Researcher: The target is a transamidase GatB domain protein from Rhodobacterales, possibly just one domain of it, and the binder is a 63-residue minibinder.

Target sequence: MGLLSTIRADSLAARKSKSPSSSVLTTLRGELDTKTKSLSPARDLTDAEVLAVVQKFIKSIDETIIHLEKNGSAEALATARAERAALEVYLPKQMTEAELEAFVQAKVAEGANMGQIMQALKAEHGGQYDGKLASQIAKRYLAAA

Starting binder: MTPRERERLRDELERYAIFNRWRIARLGRAARDTGSPEAIASLRALRRRFVAEVRRFLARLRQ

A model of the two together, with the target as the first chain:
């Protein structure tokens, strides 16, 4: 079962249970369904296409959380974190910082430059790492080489 | 514009609107809750961009 089908099922279940995730999942499904409708020829979205939309939503929630962490109520912050957590389940397994460092170190040992490292990360582990962190790690290892 | 091209443009507007209405609601809740000048400024900028883009979509649909 693909990621789109999983999100569709989870959106329905969240609505039935009155989950705090119901609103974000309903909105996410709405955007995904509209994007699917626009495809020619007709097909389902790929998992990569679905993931891109999920990541866009998470990025926007993170902007809101940054503000709430400064001066927000505990209730508002908990709601935003619950929505983020509901979306996180669709992300592929995230690389730890140690795994990311090991990947970068191996590429530097092979003679890769910054562009080649980032391209390899995207090709082999797209969506599994923080791009800013990956760039900082790559910059550090390239400077030491 | 052909009927197919018009349908695709309306779908693009719909997707843009779904995401950005949701985004505005969340940022608006944060701005109201915190009173943060930074959150209020971000909300205002986002709202202005949303209105401008909807106007551009509607103008394209009319031509």
């Amino acid at each position: 079962m693909g990621l789109l089908s999983t999100i569709r099922a989870d959106s329905l279940a969240a609505r039935k249970s009155k989950s705090p995730s119901s609103s974000v999942l309903t909105t996410l499904r709405g955007e995904l369904d509209t994007k699917t409708k626009s495809l020619s020829p007709a097909r389902d979205l790929t998992d990569a296409e679905v993931l891109a939309v999920v990541q866009k939503f998470i990025k926007s929630i993170d902007e809101t959380i940054i503000h709430l962490e400064k001066n927000g109520s505990a209730e508002a912050l908990a709601t935003a974190r619950a929505e983020r957590a509901a979306l996180e389940v669709y992300l592929p397994k995230q690389m730890t910082e140690a795994e990311l460092e090991a990947f970068v170190q191996a590429k530097v040992a092979e003679g890769a430059n910054m562009g080649q490292i980032m391209q390899a990360l995207k090709a082999e582990h797209g969506g599994q790492y923080d791009g800013k962190l990956a760039s900082q790690i790559a910059k550090r290892y390239l400077a030491a080489a | 514009m052909t009927p197919r091209e018009r349908e695709r443009l309306r779908d693009e507007l719909e997707r843009y609107a779904i995401f950005n209405r949701w985004r505005i609601a969340r940022l608006g809740r944060a701005a109201r809750d915190t009173g943060s000048p930074e959150a209020i400024a971000s909300l205002r900028a986002l709202r202005r961009r949303f209105v401008a883009e909807v106007r551009r979509f509607l103008a394209r649909l009319r031509q």

What is the site like?

Modeller: It is mostly helical, mixing nonpolar target residues such as V24, F57, I61 and L68 with charged ones such as K37, E63 and E83. The binder lays its first helix across them. All structures and binding effects here are computed predictions, not laboratory measurements.

Researcher: Does the variant with I18Y and F19M hold onto the target as well as the starting design?

Modeller: No, it is predicted to hold on less well. Binder I18 rests against target E31, and F19 against target K56, F57 and S60. The variant has no reliable pose, so its contacts are unknown. Tyrosine adds bulk and methionine gives up a flat ring, and either could disturb the fit.

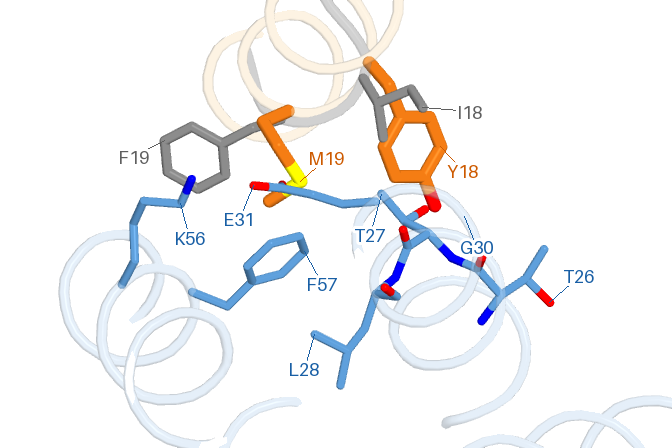
I18Y and F19M overlaid on the earlier pose near target E31, K56 and F57, with old side chains gray, new ones orange and target residues blue. These views use one predicted model apiece and draw its polar contacts as dashes; a bond that most other predictions lack is treated as absent in the text.

Researcher: Does W22N with A39L weaken or strengthen binding?

Modeller: The pair weakens predicted binding and leaves the pose uncertain. Binder W22 covers target V24, T27, F57, S60 and I61, a largely nonpolar patch that small, polar asparagine probably cannot fill. But A39, on the binder's second helix beside target H67, grows at the same time and may share the blame.

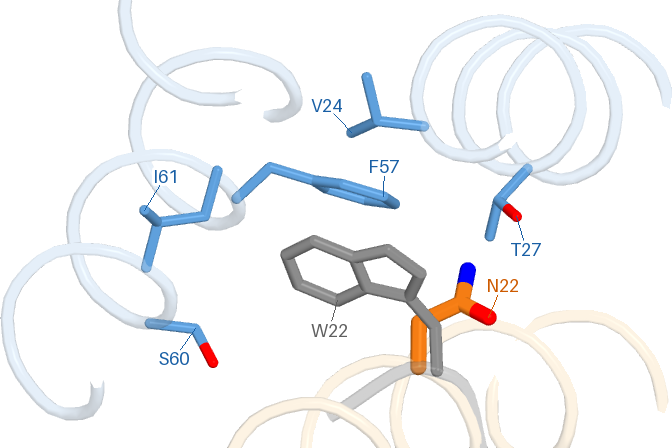
W22N overlaid on the earlier pose, with target V24, T27, F57, S60 and I61.

Researcher: I need a binder at least as good as the incumbent, the best design so far. Does F19L alone clear that bar?

Modeller: No, it is predicted to fall short, with no dependable placement on the target. Leucine is still hydrophobic, so the phenyl ring's shape probably matters where it meets target F57 and the long side chain of K56.

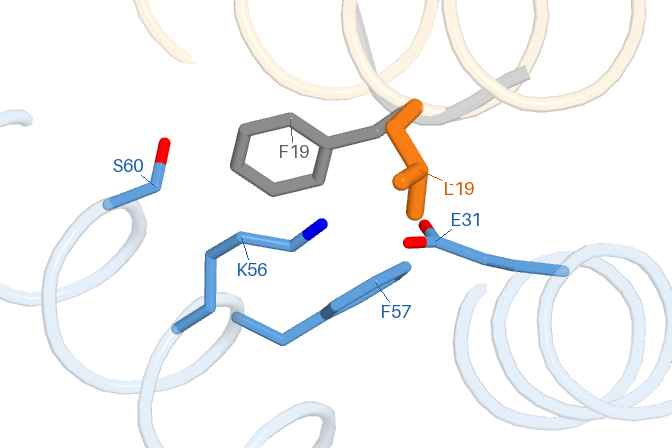
F19L overlaid on the earlier pose, with target K56, F57 and S60.

Researcher: S36D: good idea or bad idea for binding?

Modeller: Bad idea; predicted binding drops and the pose becomes doubtful. Binder S36 sits in the loop between the helices and has no lasting contact with the target, so the contacts don't explain the loss.

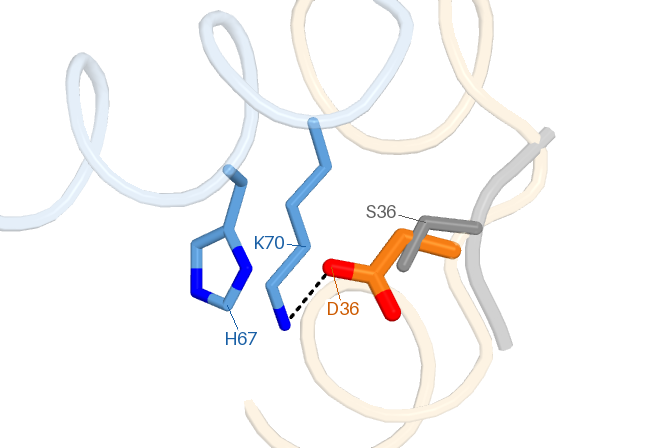
S36D with target H67 and K70.

Researcher: Does the D33G variant keep its grip on the target?

Modeller: No, its modelled grip is weaker, and its position is unclear. Binder D33, late in the first helix, hydrogen-bonds to target S73, including its backbone, and leans on target A76. Glycine has no side chain to do this and may also loosen the helix.

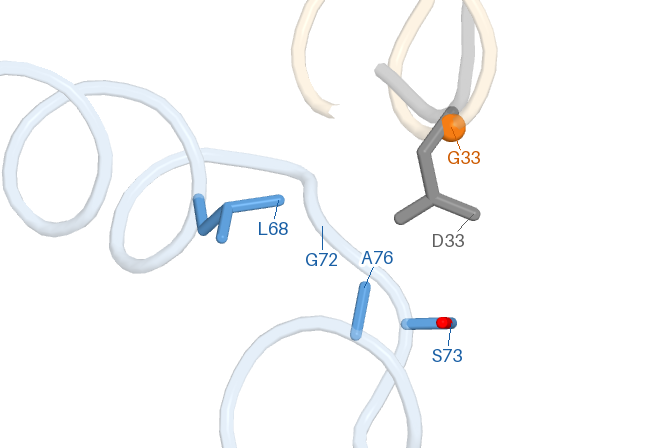
D33G overlaid on the earlier pose, with target L68, S73 and A76.

Researcher: Do D11V and E14R together weaken or strengthen binding?

Modeller: They weaken it in the prediction, and no trustworthy pose emerges. Binder D11 and E14 both form salt bridges with target K37, and E14 also touches target T34. Valine removes one negative charge and arginine reverses the other, which probably suits the lysine poorly, though their effects can't be separated.

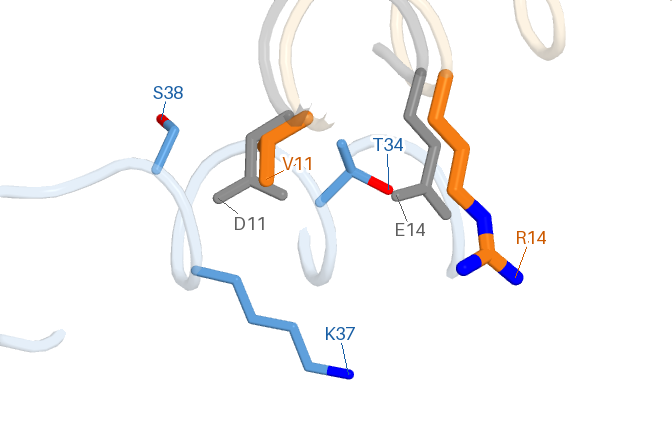
D11V and E14R with target T34, K37 and S38.

Researcher: Does W22V at least match the incumbent?

Modeller: No, it is expected to fall short, without a settled pose. This time binder position 22 changes alone and stays nonpolar. Valine is probably too short to span the patch from target V24 to F57 and I61 as tryptophan does.

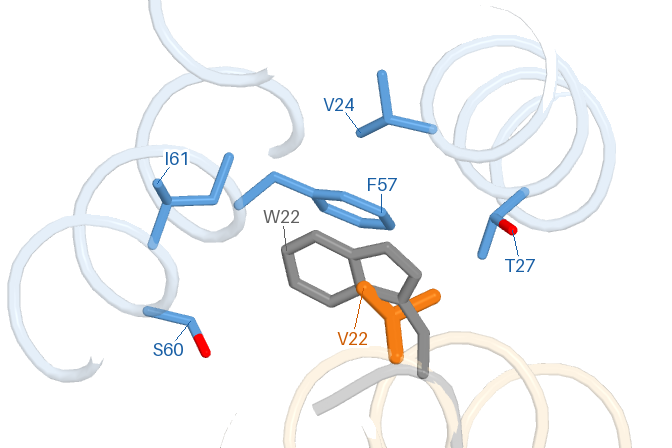
W22V overlaid on the earlier pose, with target V24, F57 and I61.

Researcher: Is R26L a good or bad idea?

Modeller: Good idea; predicted affinity rises sharply, and this variant becomes the incumbent. Binder R26 makes a hydrogen bond to target S23 and a salt bridge with target E83. Leucine instead nestles against target S60, I61 and T64, one helical turn from binder W22. Meanwhile binder R29 takes over the bridge to E83, and F19 loses touch with target S60. The gain plausibly comes from extending the nonpolar core while E83 keeps a partner.

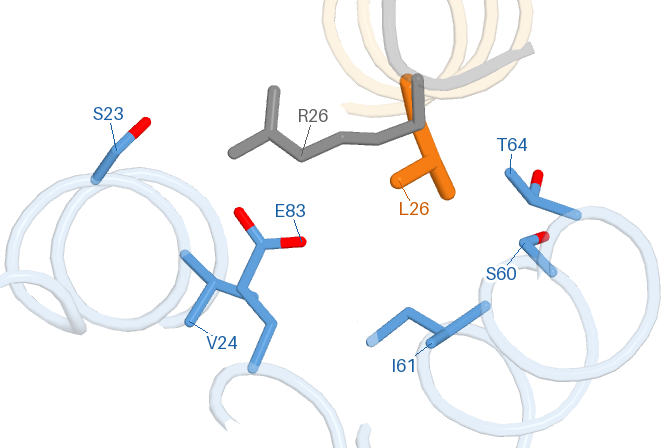
R26L with target S23, S60, I61, T64 and E83.

Researcher: With R26L carried forward, does the variant adding E14D and F19W hold on as well as before?

Modeller: No, it is predicted to hold on far less well, with no convincing pose. Binder E14 hydrogen-bonds to target T34 and pairs with target K37; aspartate keeps the charge but has less reach. Tryptophan may be too large for the place binder F19 occupies beside target K56 and F57. Either could be responsible.

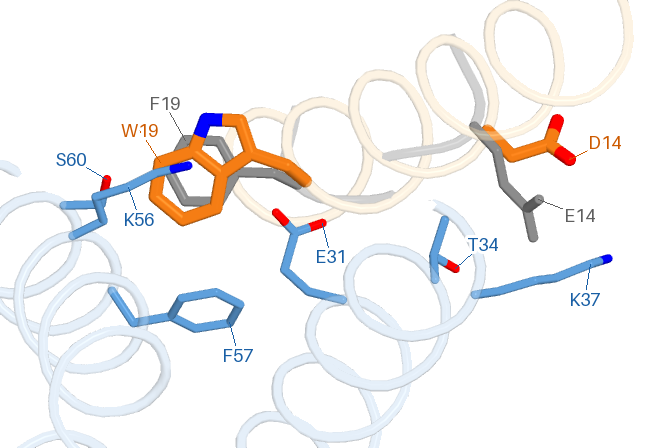
E14D and F19W with target T34, K37, K56 and F57.

Researcher: Does L27N weaken or strengthen binding?

Modeller: It greatly weakens computed binding, and the pose is unresolved. Binder L27 only grazes target T64 and H67, which hardly explains so large a loss. Perhaps leucine supports the binder's own fold, since asparagine is polar and a poorer helix former.

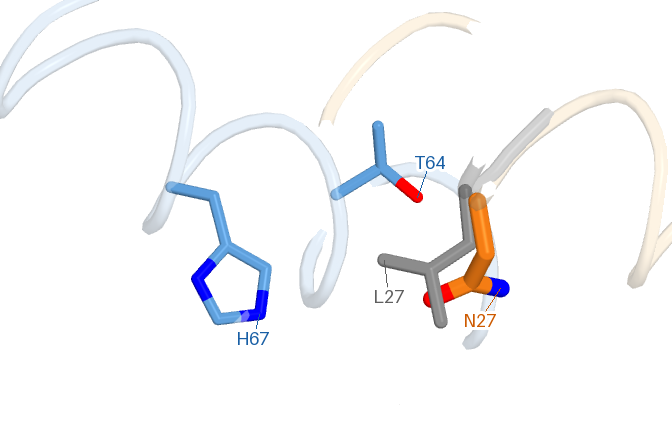
L27N with target T64 and H67.

Researcher: Does I18V clear the bar the incumbent sets?

Modeller: No, it is predicted to fall far short. Binder I18 lies against target E31, whereas valine merely brushes target T27. Binder E14 also loses its hydrogen bond to target T34. Valine is just one carbon smaller, which suggests that this stretch of helix depends on a close fit.

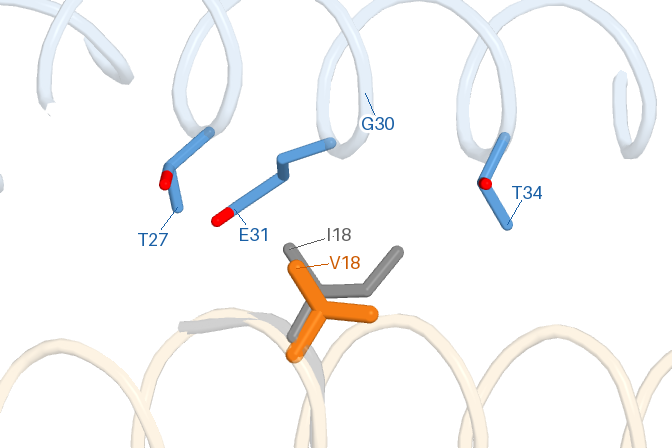
I18V with target T27, E31 and T34.

Researcher: R29L with A39G: good or bad for binding?

Modeller: Bad; modelled binding drops steeply, and the variant can't be placed reliably. Leucine cannot replace the salt bridge from binder R29 to target E83. Glycine removes the methyl group that binder A39 sets against target H67 and may soften the second helix. Both are plausible causes.

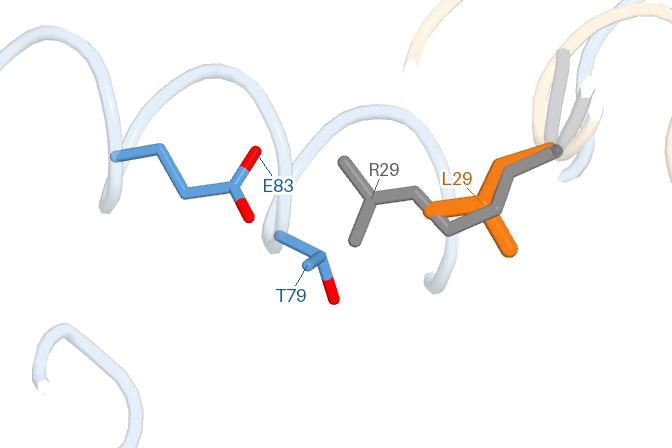
R29L overlaid on the earlier pose, with target T79 and E83.

Researcher: Does the variant with R23F and T34L still hold the target as well?

Modeller: No, its predicted hold is much weaker and its pose uncertain. Binder R23 lies along target S60 and pairs with target E63, a charge interaction phenylalanine cannot make. Binder T34 fits against target L68 and N71, where leucine may be too bulky. This variant can't tell us which matters more.

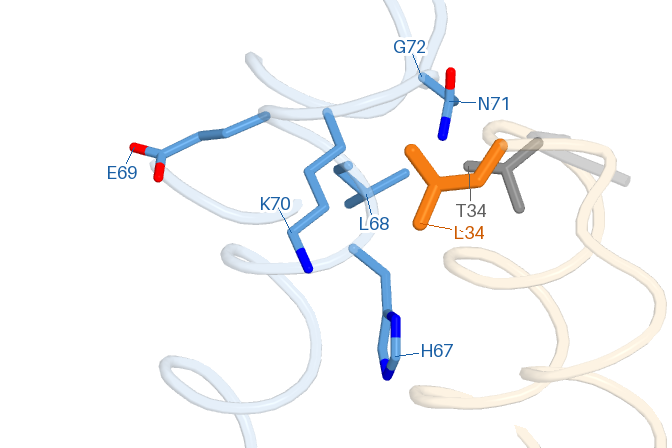
T34L overlaid on the earlier pose, with target H67, L68 and N71.

Researcher: Does A30M strengthen binding or weaken it?

Modeller: It weakens predicted binding severely, leaving no credible pose. Binder A30 sits directly against target L68. Methionine suits a leucine neighbour chemically, so the likely problem is room: a long side chain could hold the helices apart.

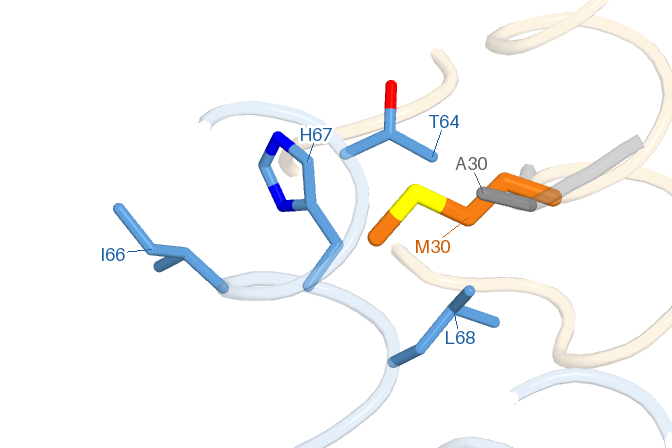
A30M overlaid on the earlier pose, with target T64, H67 and L68.

Researcher: Is the W22L variant at least as good as the incumbent?

Modeller: No, it is expected to fall well below, and its placement is doubtful. Leucine is larger than valine but still lacks tryptophan's broad face. Together with the asparagine and valine variants, this suggests that the patch around target V24, F57 and I61 needs a large ring.

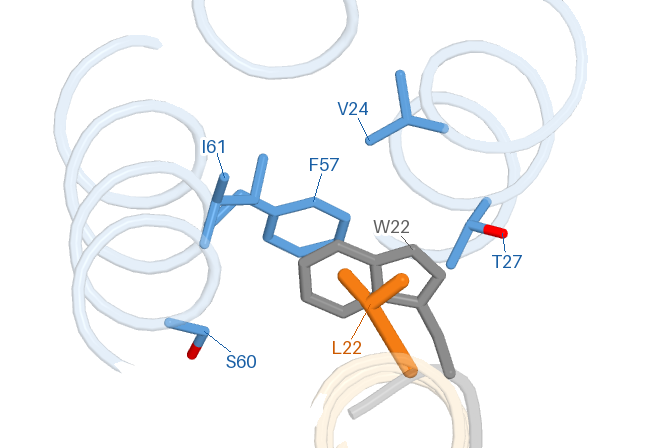
W22L with target V24, T27, F57, S60 and I61.

Researcher: Are D33N and E38Q a good or bad idea?

Modeller: Bad idea; predicted affinity falls a long way. Yet binder N33 keeps aspartate's hydrogen bonds to target S73 and its contact with A76, and adds one with L68. Binder Q38 skims target H67 just as E38 does. The contacts don't account for the result. Both changes remove a negative charge from an arginine-rich binder, which might matter.

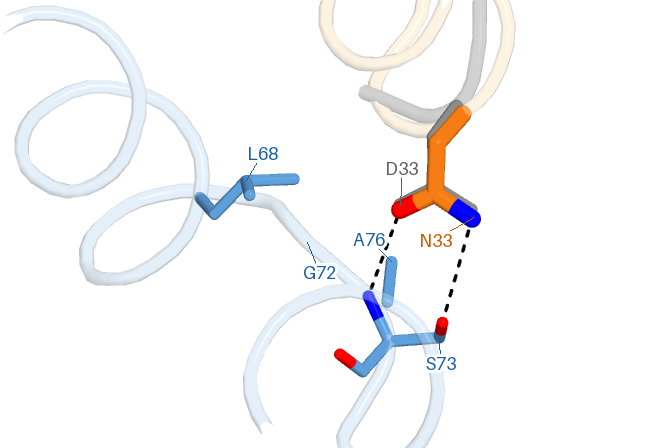
D33N with target L68, G72, S73 and A76.

Researcher: Does the variant with R15L and R48Q hold on as well as before?

Modeller: Yes, and it is predicted to hold on better, so it becomes the incumbent with both changes. Binder R15 rests on target T34 and K35 and hydrogen-bonds to target S38. Leucine gives up that bond, stays against T34 and K35, and also meets target E31. It may suit the carbon portions of those side chains while removing a positive charge beside K35. Binder position 48, on the second helix, makes no persistent target contact before or after. R15L is the likelier contributor, but no variant isolates it.

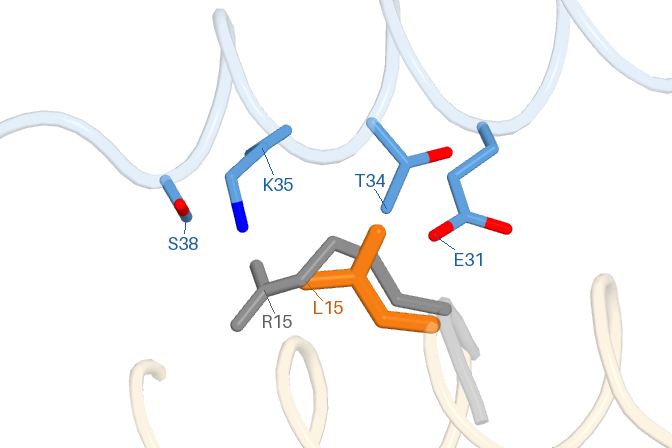
R15L with target E31, T34, K35 and S38.

Researcher: On that design, do A30P and A39L weaken or strengthen binding?

Modeller: They weaken it greatly in the model, with no secure pose. Proline would probably distort the first helix where binder A30 meets target L68, and leucine may crowd the spot where binder A39 meets target H67. Their shares of the loss are unknown.

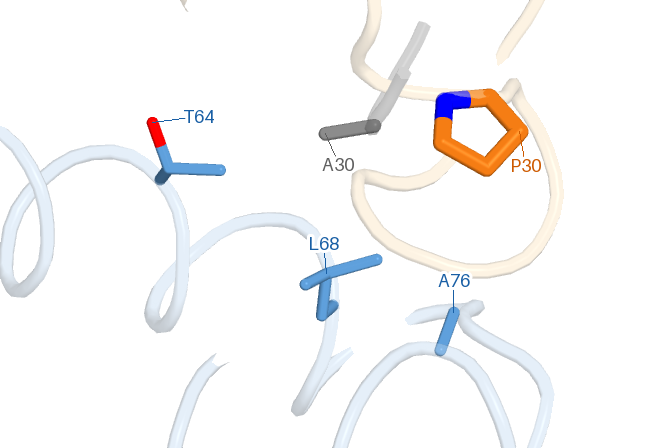
A30P overlaid on the earlier pose, with target T64, L68 and A76.

Researcher: Does A30L with A39L match the incumbent?

Modeller: No, it is predicted to fall far short, again without a reliable pose. Leucine is comfortable in a helix, so crowding against target L68 or H67 is the likelier explanation. That agrees with A30M, though binder position 39 never changes alone and its role stays uncertain.

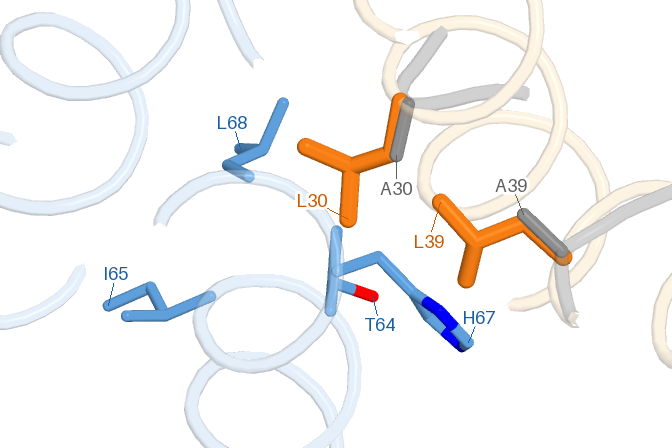
A30L and A39L overlaid on the earlier pose, with target T64, H67 and L68.

Researcher: Which design comes out best overall?

Modeller: The one carrying R15L, R26L and R48Q. It is predicted to bind far better than the start, and its modelled interface is confident.

Final binder: MTPRERERLRDELELYAIFNRWRIALLGRAARDTGSPEAIASLRALRQRFVAEVRRFLARLRQ

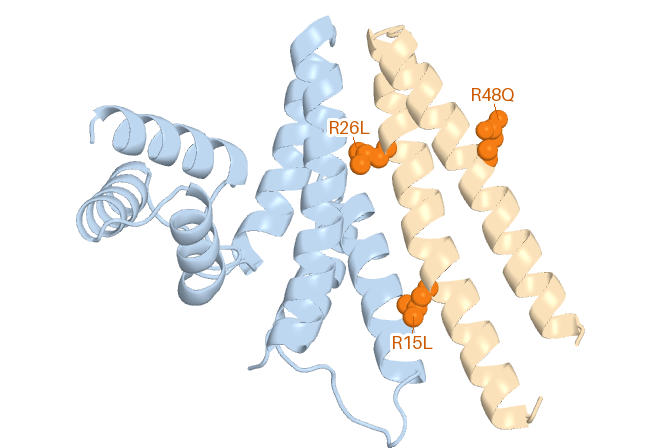
The final complex, with the target pale blue, the binder pale orange and the side chains that differ from the start as orange spheres.

Researcher: So what does this target want from a binder?

Modeller: The predictions favor a closely fitted nonpolar core along the binder's first helix. That means tryptophan at 22 over target V24, F57 and I61, phenylalanine at 19 beside target K56 and F57, and leucine at 26 against target S60, I61 and T64. Isoleucine at 18 suits target E31, and leucine at 15 probably helps nearby. Binder position 30 is best kept small against target L68, as 39 may be against H67.

Around that core, the favored design pairs its charges: binder D11 and E14 with target K37, binder R23 with target E63, binder R29 with target E83, and binder E38 with target K70. Binder D33 supplies hydrogen bonds to target S73. The case for the individual charge pairs is less firm, because those residues only change alongside others.

The predictions argue against shrinking binder residues 18, 19 or 22, enlarging 30, or stripping the side chain from 33. They also call for care with binder L27 and S36, where changes cost predicted binding even though those residues make little or no contact with the target.